# Side-chain chemistry in a minibinder for a TNase-like domain

A binder for this site must cover nonpolar side chains while accommodating the charged groups and exposed backbone around them. The target is a TNase-like domain-containing protein from unclassified candidate division NC10, and the site spans both helices and loops.

Target sequence: MTWAGPAKAAKPAPQATPEPNSPTIISLDLTETLVWGTVRAVLDGTNLVVVTPEITRFDIRLLGIEPPELPRQGRAGTKPTEGQPFGPEAATYVRDLLVDKQVRLEPYGKDRSGRTLAVVWLGDINVNLTLVKEGLAWVSQSVAVPKVRAELEVAERQAQVGKYGLWALPNPEPPWEFRKRHRLPSE

Starting minibinder, 63 residues: MAPDVKHLTDDELIELVETSDDPYVRAAALPELRRRGNLTPPEYRRLADIFGAAYEAWKARQQ

Modelled complex:
Amino acid sequence: MTWAGPAKAAKPAPQATPEPNSPTIISLDLTETLVWGTVRAVLDGTNLVVVTPEITRFDIRLLGIEPPELPRQGRAGTKPTEGQPFGPEAATYVRDLLVDKQVRLEPYGKDRSGRTLAVVWLGDINVNLTLVKEGLAWVSQSVAVPKVRAELEVAERQAQVGKYGLWALPNPEPPWEFRKRHRLPSE
Amino acid sequence: MAPDVKHLTDDELIELVETSDDPYVRAAALPELRRRGNLTPPEYRRLADIFGAAYEAWKARQQ
């Protein structure tokens, strides 16, 4: 039995061209063929390795969210950096949920490292949104997709009210502030 | 890596949040209780407050 690849749309719709007077949104029709794959690794709460039926490896970053930081090894002559609380728990949550599962990718371009920025779906479960609802990720400061940002912000407020995950901490520090204090690279 | 707590009962997880000296064990138990969904919001919130207080006490000892 051949692999059923990600949705082979029966008949493709005509491509939309970007409107000249609007902010440019990444066209989805060139990236929609990379829709389905199997999660083979979870590197942290938001970075995944997905392998397609064609055995192509893609590095995925979950759009619009940032996990608490994991511990990092020190460079030569420096001490290791302690992570933030719930960093390992976010990674374990995603690993338990997704490893060896088929997911659908909703792509939104690439980051500076070449990782595909995506909303990731396990069936009807929006994984990005779920992590925020559970207090296992922060909404990123620079979500460029307004609908995605709005949904994530509602979920974040709900997690804060419920004290879920990292919101059980009295003074939670966002990962971008943590990275500044430790002189770590932006992501 | 987060400790594996998925094999524990709800009562065992609650005990870990309330009494463990290891902040990583506490941090693993609390989201698992949330994931299971068996606690009422006030019951969960009580444990979250215990977690937060315990984390701050632990952090102060690391100085």

All structures and outcomes are computed rather than measured, with changes in binding inferred from how a prediction model rates each interface. Every substitution is made in the binder, and each mutant is compared with the current lead, initially the starting design.

## 1. Glutamine in place of Arg34

With glutamine in place of Arg34, on helix 2, the mutant is expected to be a weaker binder. Arginine forms a salt bridge with target Glu134 and lies against target Tyr164. Glutamine keeps the tyrosine contact and hydrogen-bonds to target Glu134 and the Gly165 backbone, but these neutral bonds apparently cannot replace the charge pair. Arg34 stays.

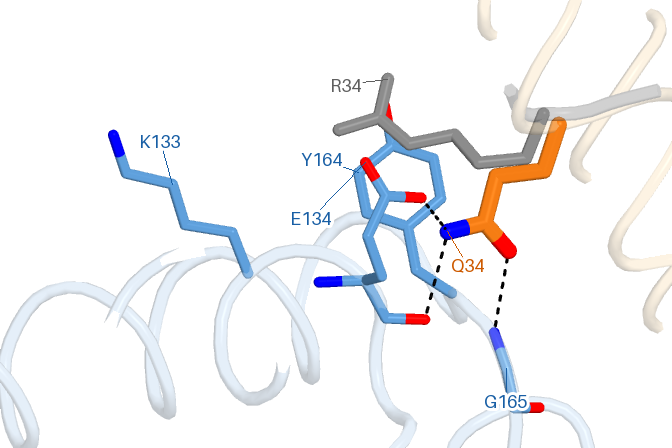
Glutamine (orange) in place of Arg34 (gray), with target Glu134, Tyr164 and Gly165 in blue. Each close-up shows one of several predicted models, with close polar atoms joined by dashes; a bond that most other predictions lack is treated as absent in the text.

## 2. Valine in place of Leu30

When valine stands in place of Leu30, on helix 2, the modelled interface deteriorates sharply. Leucine only grazes target Ala168, yet the mutant cannot be placed reliably on the target. That contact hardly explains the loss; possibly the shorter, β-branched valine disturbs the binder's own packing. Leu30 is retained.

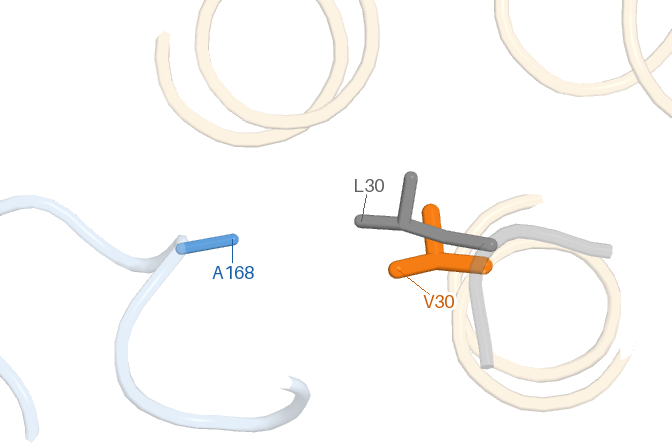
Valine in place of Leu30, beside target Ala168.

## 3. Glutamate in place of Lys6

Glutamate in place of Lys6, in the N-terminal loop, makes binding less likely, by the model. Lysine brushes target Asp96, whereas glutamate brings a like charge near it. Binder Ala2 also loses its contacts with target Pro88 and Glu89, suggesting that repulsion displaces the loop. A new hydrogen bond from binder Tyr24 to the backbone of target Glu82 does not compensate, and Lys6 remains.

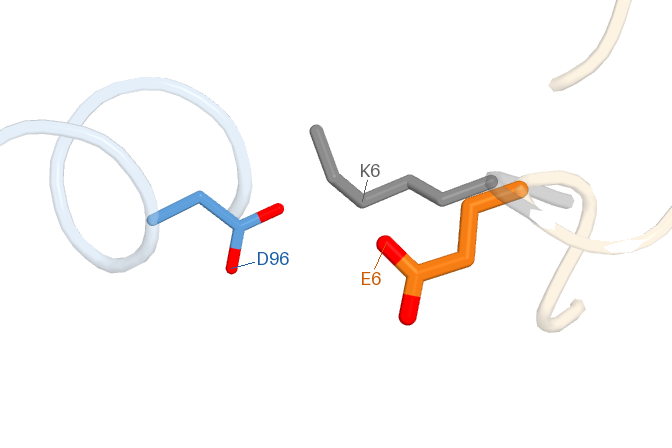
Glutamate in place of Lys6, with target Asp96.

## 4. Tryptophan in place of Tyr44

On helix 3, tryptophan in place of Tyr44 is predicted to give a weaker binder. Tyrosine hydrogen-bonds to the target backbone at Lys163 and Gly165 and rests against Lys163 and Tyr164. Tryptophan trades the Gly165 bond for one to target Gly162 and loses the packing against Lys163. Although binder Pro31 gains contact with target Glu89, tyrosine seems to fit this loop better and is kept.

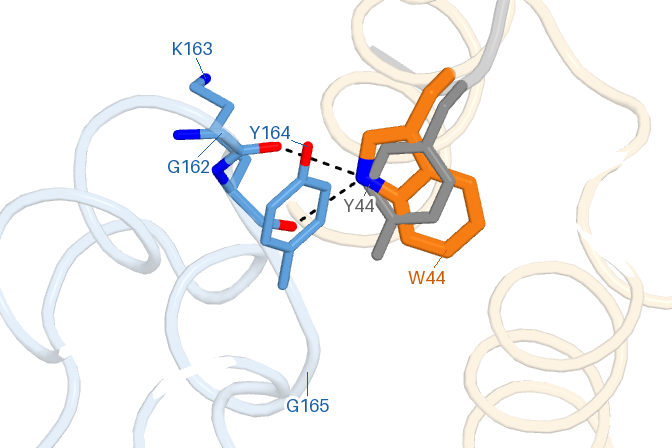
Tryptophan in place of Tyr44, alongside target Gly162 to Gly165.

## 5. Glutamate in place of Arg34

The mutant with glutamate in place of Arg34 is far less likely to bind, by the model. Packing against target Glu134 and Tyr164 persists, and a hydrogen bond to the target's Gly165 backbone appears, but the salt bridge gives way to neighbouring negative charges. The order of arginine, then glutamine, then glutamate suggests that charge governs this position. The current lead stands.

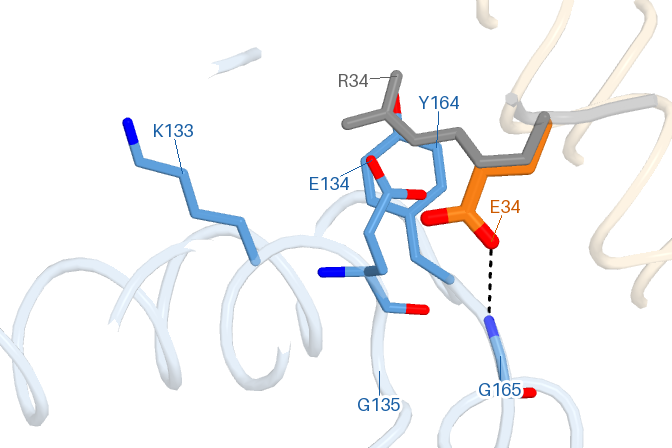
Glutamate in place of Arg34, near target Glu134, Tyr164 and Gly165.

## 6. Lysine in place of Arg35, arginine in place of Gln62

With lysine in place of Arg35 on helix 2 and arginine in place of Gln62 on helix 3, the modelled interface improves. Neither original residue holds a lasting target contact, nor does Lys35. Arg62, however, forms a salt bridge with target Glu82, and binder Pro31 gains contact with target Glu89. The new charge pair is a plausible cause, though its effect is not isolated. Both substitutions are carried forward.

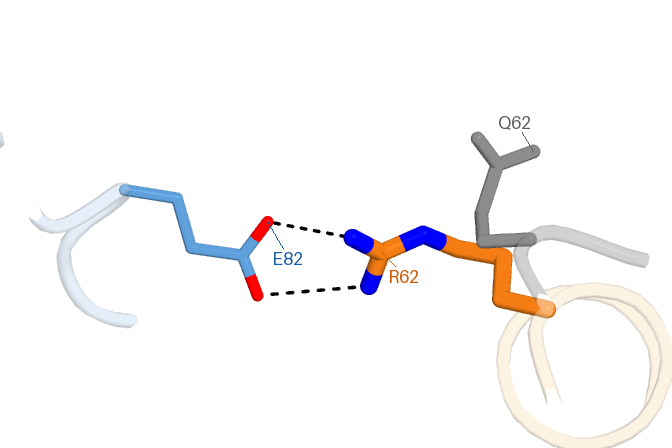
Arginine in place of Gln62, with target Glu82.

## 7. Tyrosine in place of Lys6, tryptophan in place of Arg62

Tyrosine in place of Lys6, together with tryptophan in place of Arg62, is expected to weaken binding. In the current lead, these positions form salt bridges with target Asp96 and Glu82, respectively. Tyrosine merely skims target Thr92 and Asp96, tryptophan finds no stable partner, and binder Ala2 again leaves target Pro88 and Glu89. Lost charge pairing probably contributes, although each substitution's share is unknown. Neither is adopted.

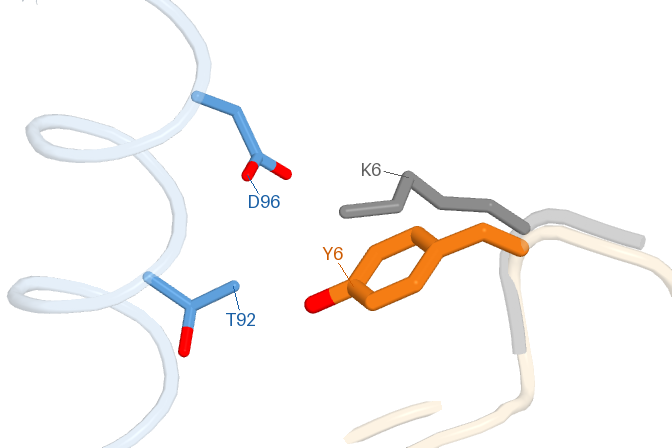
Tyrosine in place of Lys6, near target Thr92 and Asp96.

## 8. Asparagine in place of Tyr24, phenylalanine in place of Glu56

This mutant carries asparagine in place of Tyr24 on helix 2 and phenylalanine in place of Glu56 on helix 3, and is expected to be a much weaker binder. Tyr24 lightly touches the target loop from Glu82 to Pro85, as well as target Glu89, while Glu56 rests on target Pro170. The model finds no dependable arrangement for the mutant, so the loss cannot be traced to either site. Both substitutions are dropped.

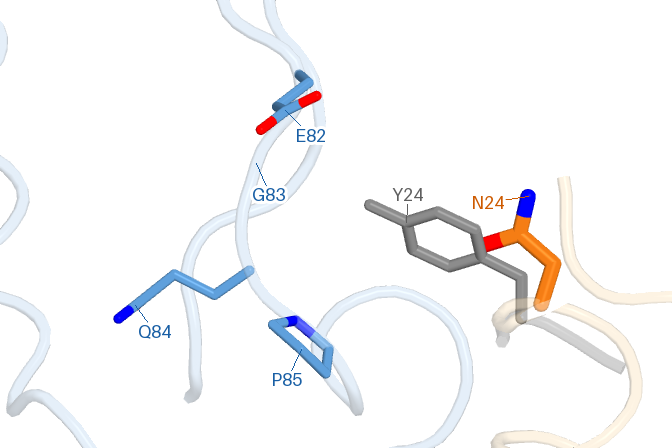
Asparagine in place of Tyr24, overlaid on the earlier design's pose, with target Glu82 to Pro85.

## 9. Tryptophan in place of Tyr24

Tryptophan in place of Tyr24 makes the mutant more likely to bind, by the model. Tyrosine's glancing contacts become firm packing against target Gln84 and Pro85. The larger indole probably covers loop surface that tyrosine scarcely reaches, and proline rings pair well with aromatic faces. This mutant becomes the current lead.

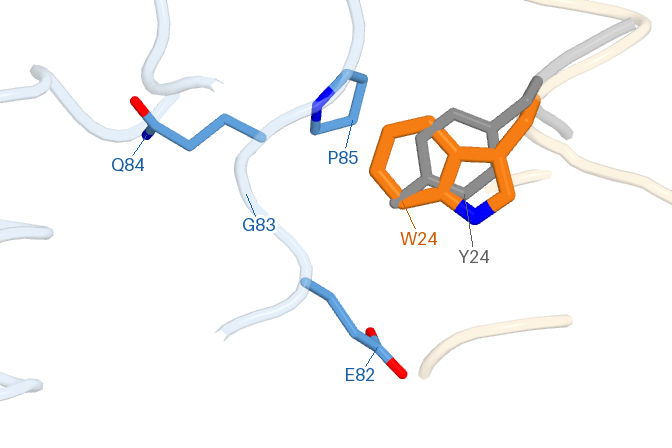
Tryptophan in place of Tyr24, beside target Glu82 to Pro85.

## 10. Arginine in place of Leu30, serine in place of Asn38

Given arginine in place of Leu30 and serine in place of the loop residue Asn38, the modelled interface deteriorates severely. Leu30 has only marginal contact with target Ala168, Asn38 has no persistent partner, and the mutant's placement is uncertain. A structural role for leucine would fit both this result and the valine mutant, but serine may also contribute. The current lead is unchanged.

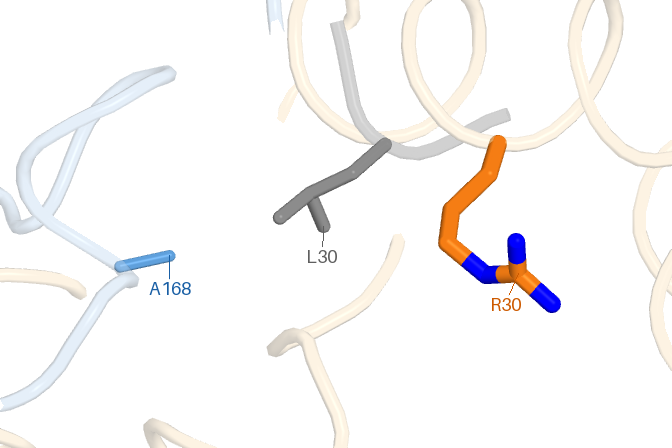
Arginine in place of Leu30, superimposed on the earlier design's pose, with target Ala168.

## 11. Threonine in place of Trp24, alanine in place of Glu56

Combining threonine in place of Trp24 with alanine in place of Glu56 gives a predicted weaker binder. Threonine loses the packing against target Gln84 and Pro85, and alanine hardly reaches target Pro170, although binder Tyr55 now does. Other contacts lapse, including binder Tyr44's hydrogen bond to target Lys163. The smaller side chains presumably cover too little surface, at one position or both. Neither is kept.

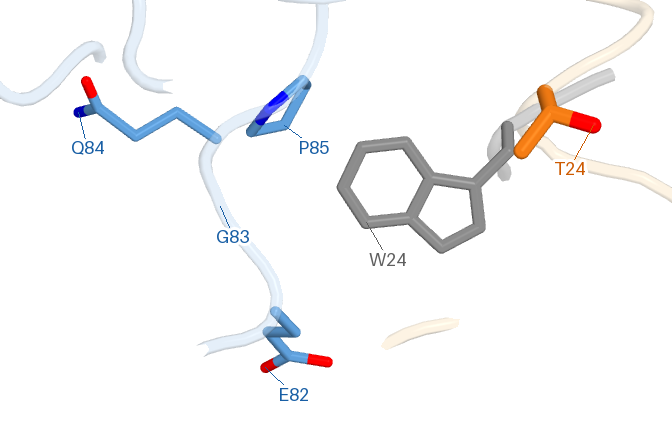
Threonine in place of Trp24, with target Glu82 to Pro85.

## 12. Phenylalanine in place of Pro31

With phenylalanine in place of Pro31, on helix 2, a stronger binder is expected. Proline contacts target Phe86 and Glu89; phenylalanine keeps these and extends to target Tyr93 and Leu136. The added nonpolar burial appears to outweigh the packing lost between binder Ala28 and target Glu89, and between binder Arg34 and target Glu134. Removing proline may also steady the helix. Phe31 joins the current lead.

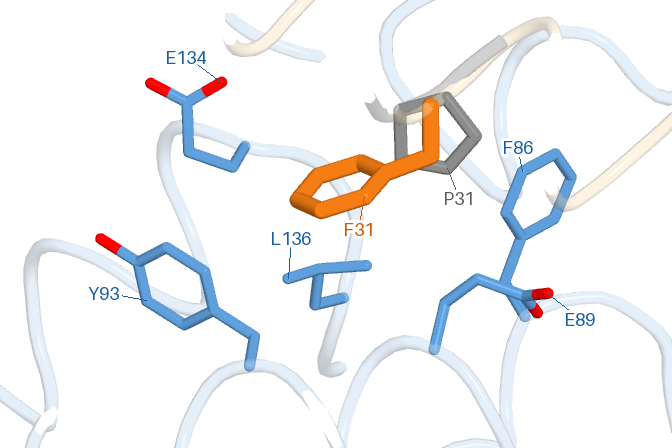
Phenylalanine in place of Pro31, among target Phe86, Glu89, Tyr93 and Leu136.

## 13. Phenylalanine in place of Asp49

Phenylalanine in place of Asp49, on helix 3, leaves the modelled interface about as good as before. The salt bridge to target Lys163 disappears, and the ring makes no lasting contact. This bridge seems to contribute little, perhaps because water competes for its charges. Asp49 stays.

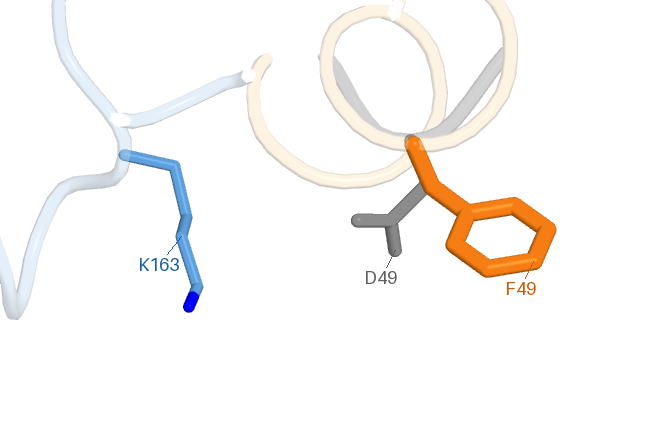
Phenylalanine in place of Asp49, with target Lys163.

## 14. Tyrosine in place of Phe31, tryptophan in place of Tyr55

A mutant with tyrosine in place of Phe31 and tryptophan in place of Tyr55, on helix 3, is about equally likely to bind, by the model. Tyr31 keeps phenylalanine's partners and adds target Trp3, while Trp55 covers target Pro85 and Leu169 as tyrosine does. Binder Lys35 gains a salt bridge with target Asp96. The existing rings may already suffice, or opposing effects may cancel. Neither substitution is carried forward.

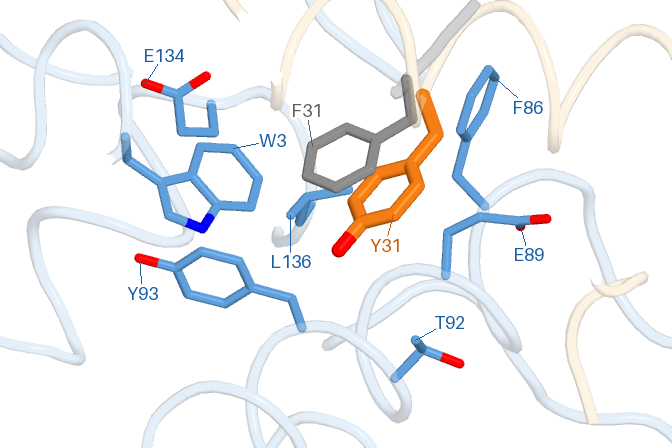
Tyrosine in place of Phe31, with target Trp3, Phe86, Glu89, Tyr93 and Leu136.

## 15. Phenylalanine in place of Tyr55

With phenylalanine in place of Tyr55, expected binding is essentially unchanged. Both rings lie against target Pro85 and Leu169, which suggests that the hydroxyl is dispensable. The current lead keeps Tyr55.

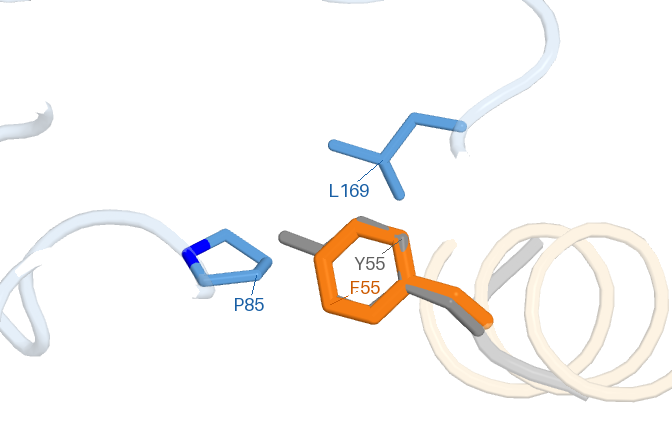
Phenylalanine in place of Tyr55, beside target Pro85 and Leu169.

## What the target asks of a binder

The best design is mutant 12, which differs from the start at Trp24, Phe31, Lys35 and Arg62. Its interface is confidently modelled, and it is expected to be a much stronger binder than the starting design.

Final sequence: MAPDVKHLTDDELIELVETSDDPWVRAAALFELRKRGNLTPPEYRRLADIFGAAYEAWKARRQ

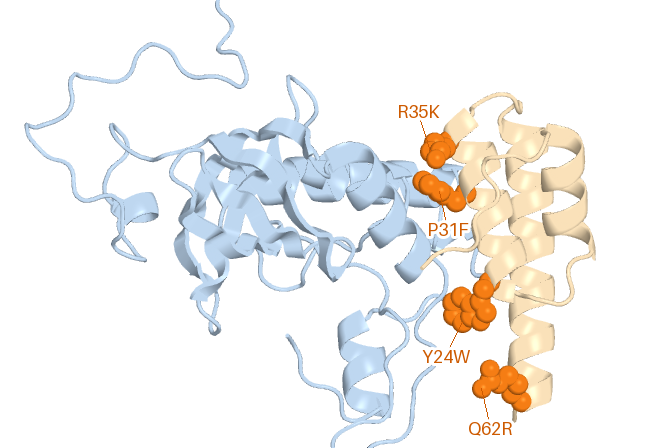
The final complex, with the target pale blue, the binder pale orange and the substituted side chains as orange spheres.

The predictions favor aromatic cover for the target's nonpolar surface. Binder Trp24 suits target Gln84 and Pro85, and binder Phe31 suits target Phe86, Tyr93 and Leu136. Binder Phe51, never varied, covers target Phe86, Ala168 and Leu169, while position 55 tolerates different aromatic rings. At binder position 44, tyrosine is preferred to tryptophan against the target loop around Lys163.

Around this core, the predictions favor positive side chains facing target acids: most clearly binder Arg34 opposite Glu134, along with Lys6 opposite Asp96 and probably Arg62 opposite Glu82. The salt bridge from binder Asp49 appears optional. The model argues against glutamate at binder positions 6 and 34 and, less conclusively, against small polar residues at 24. It also favors preserving binder Leu30, despite how little of the target that residue touches.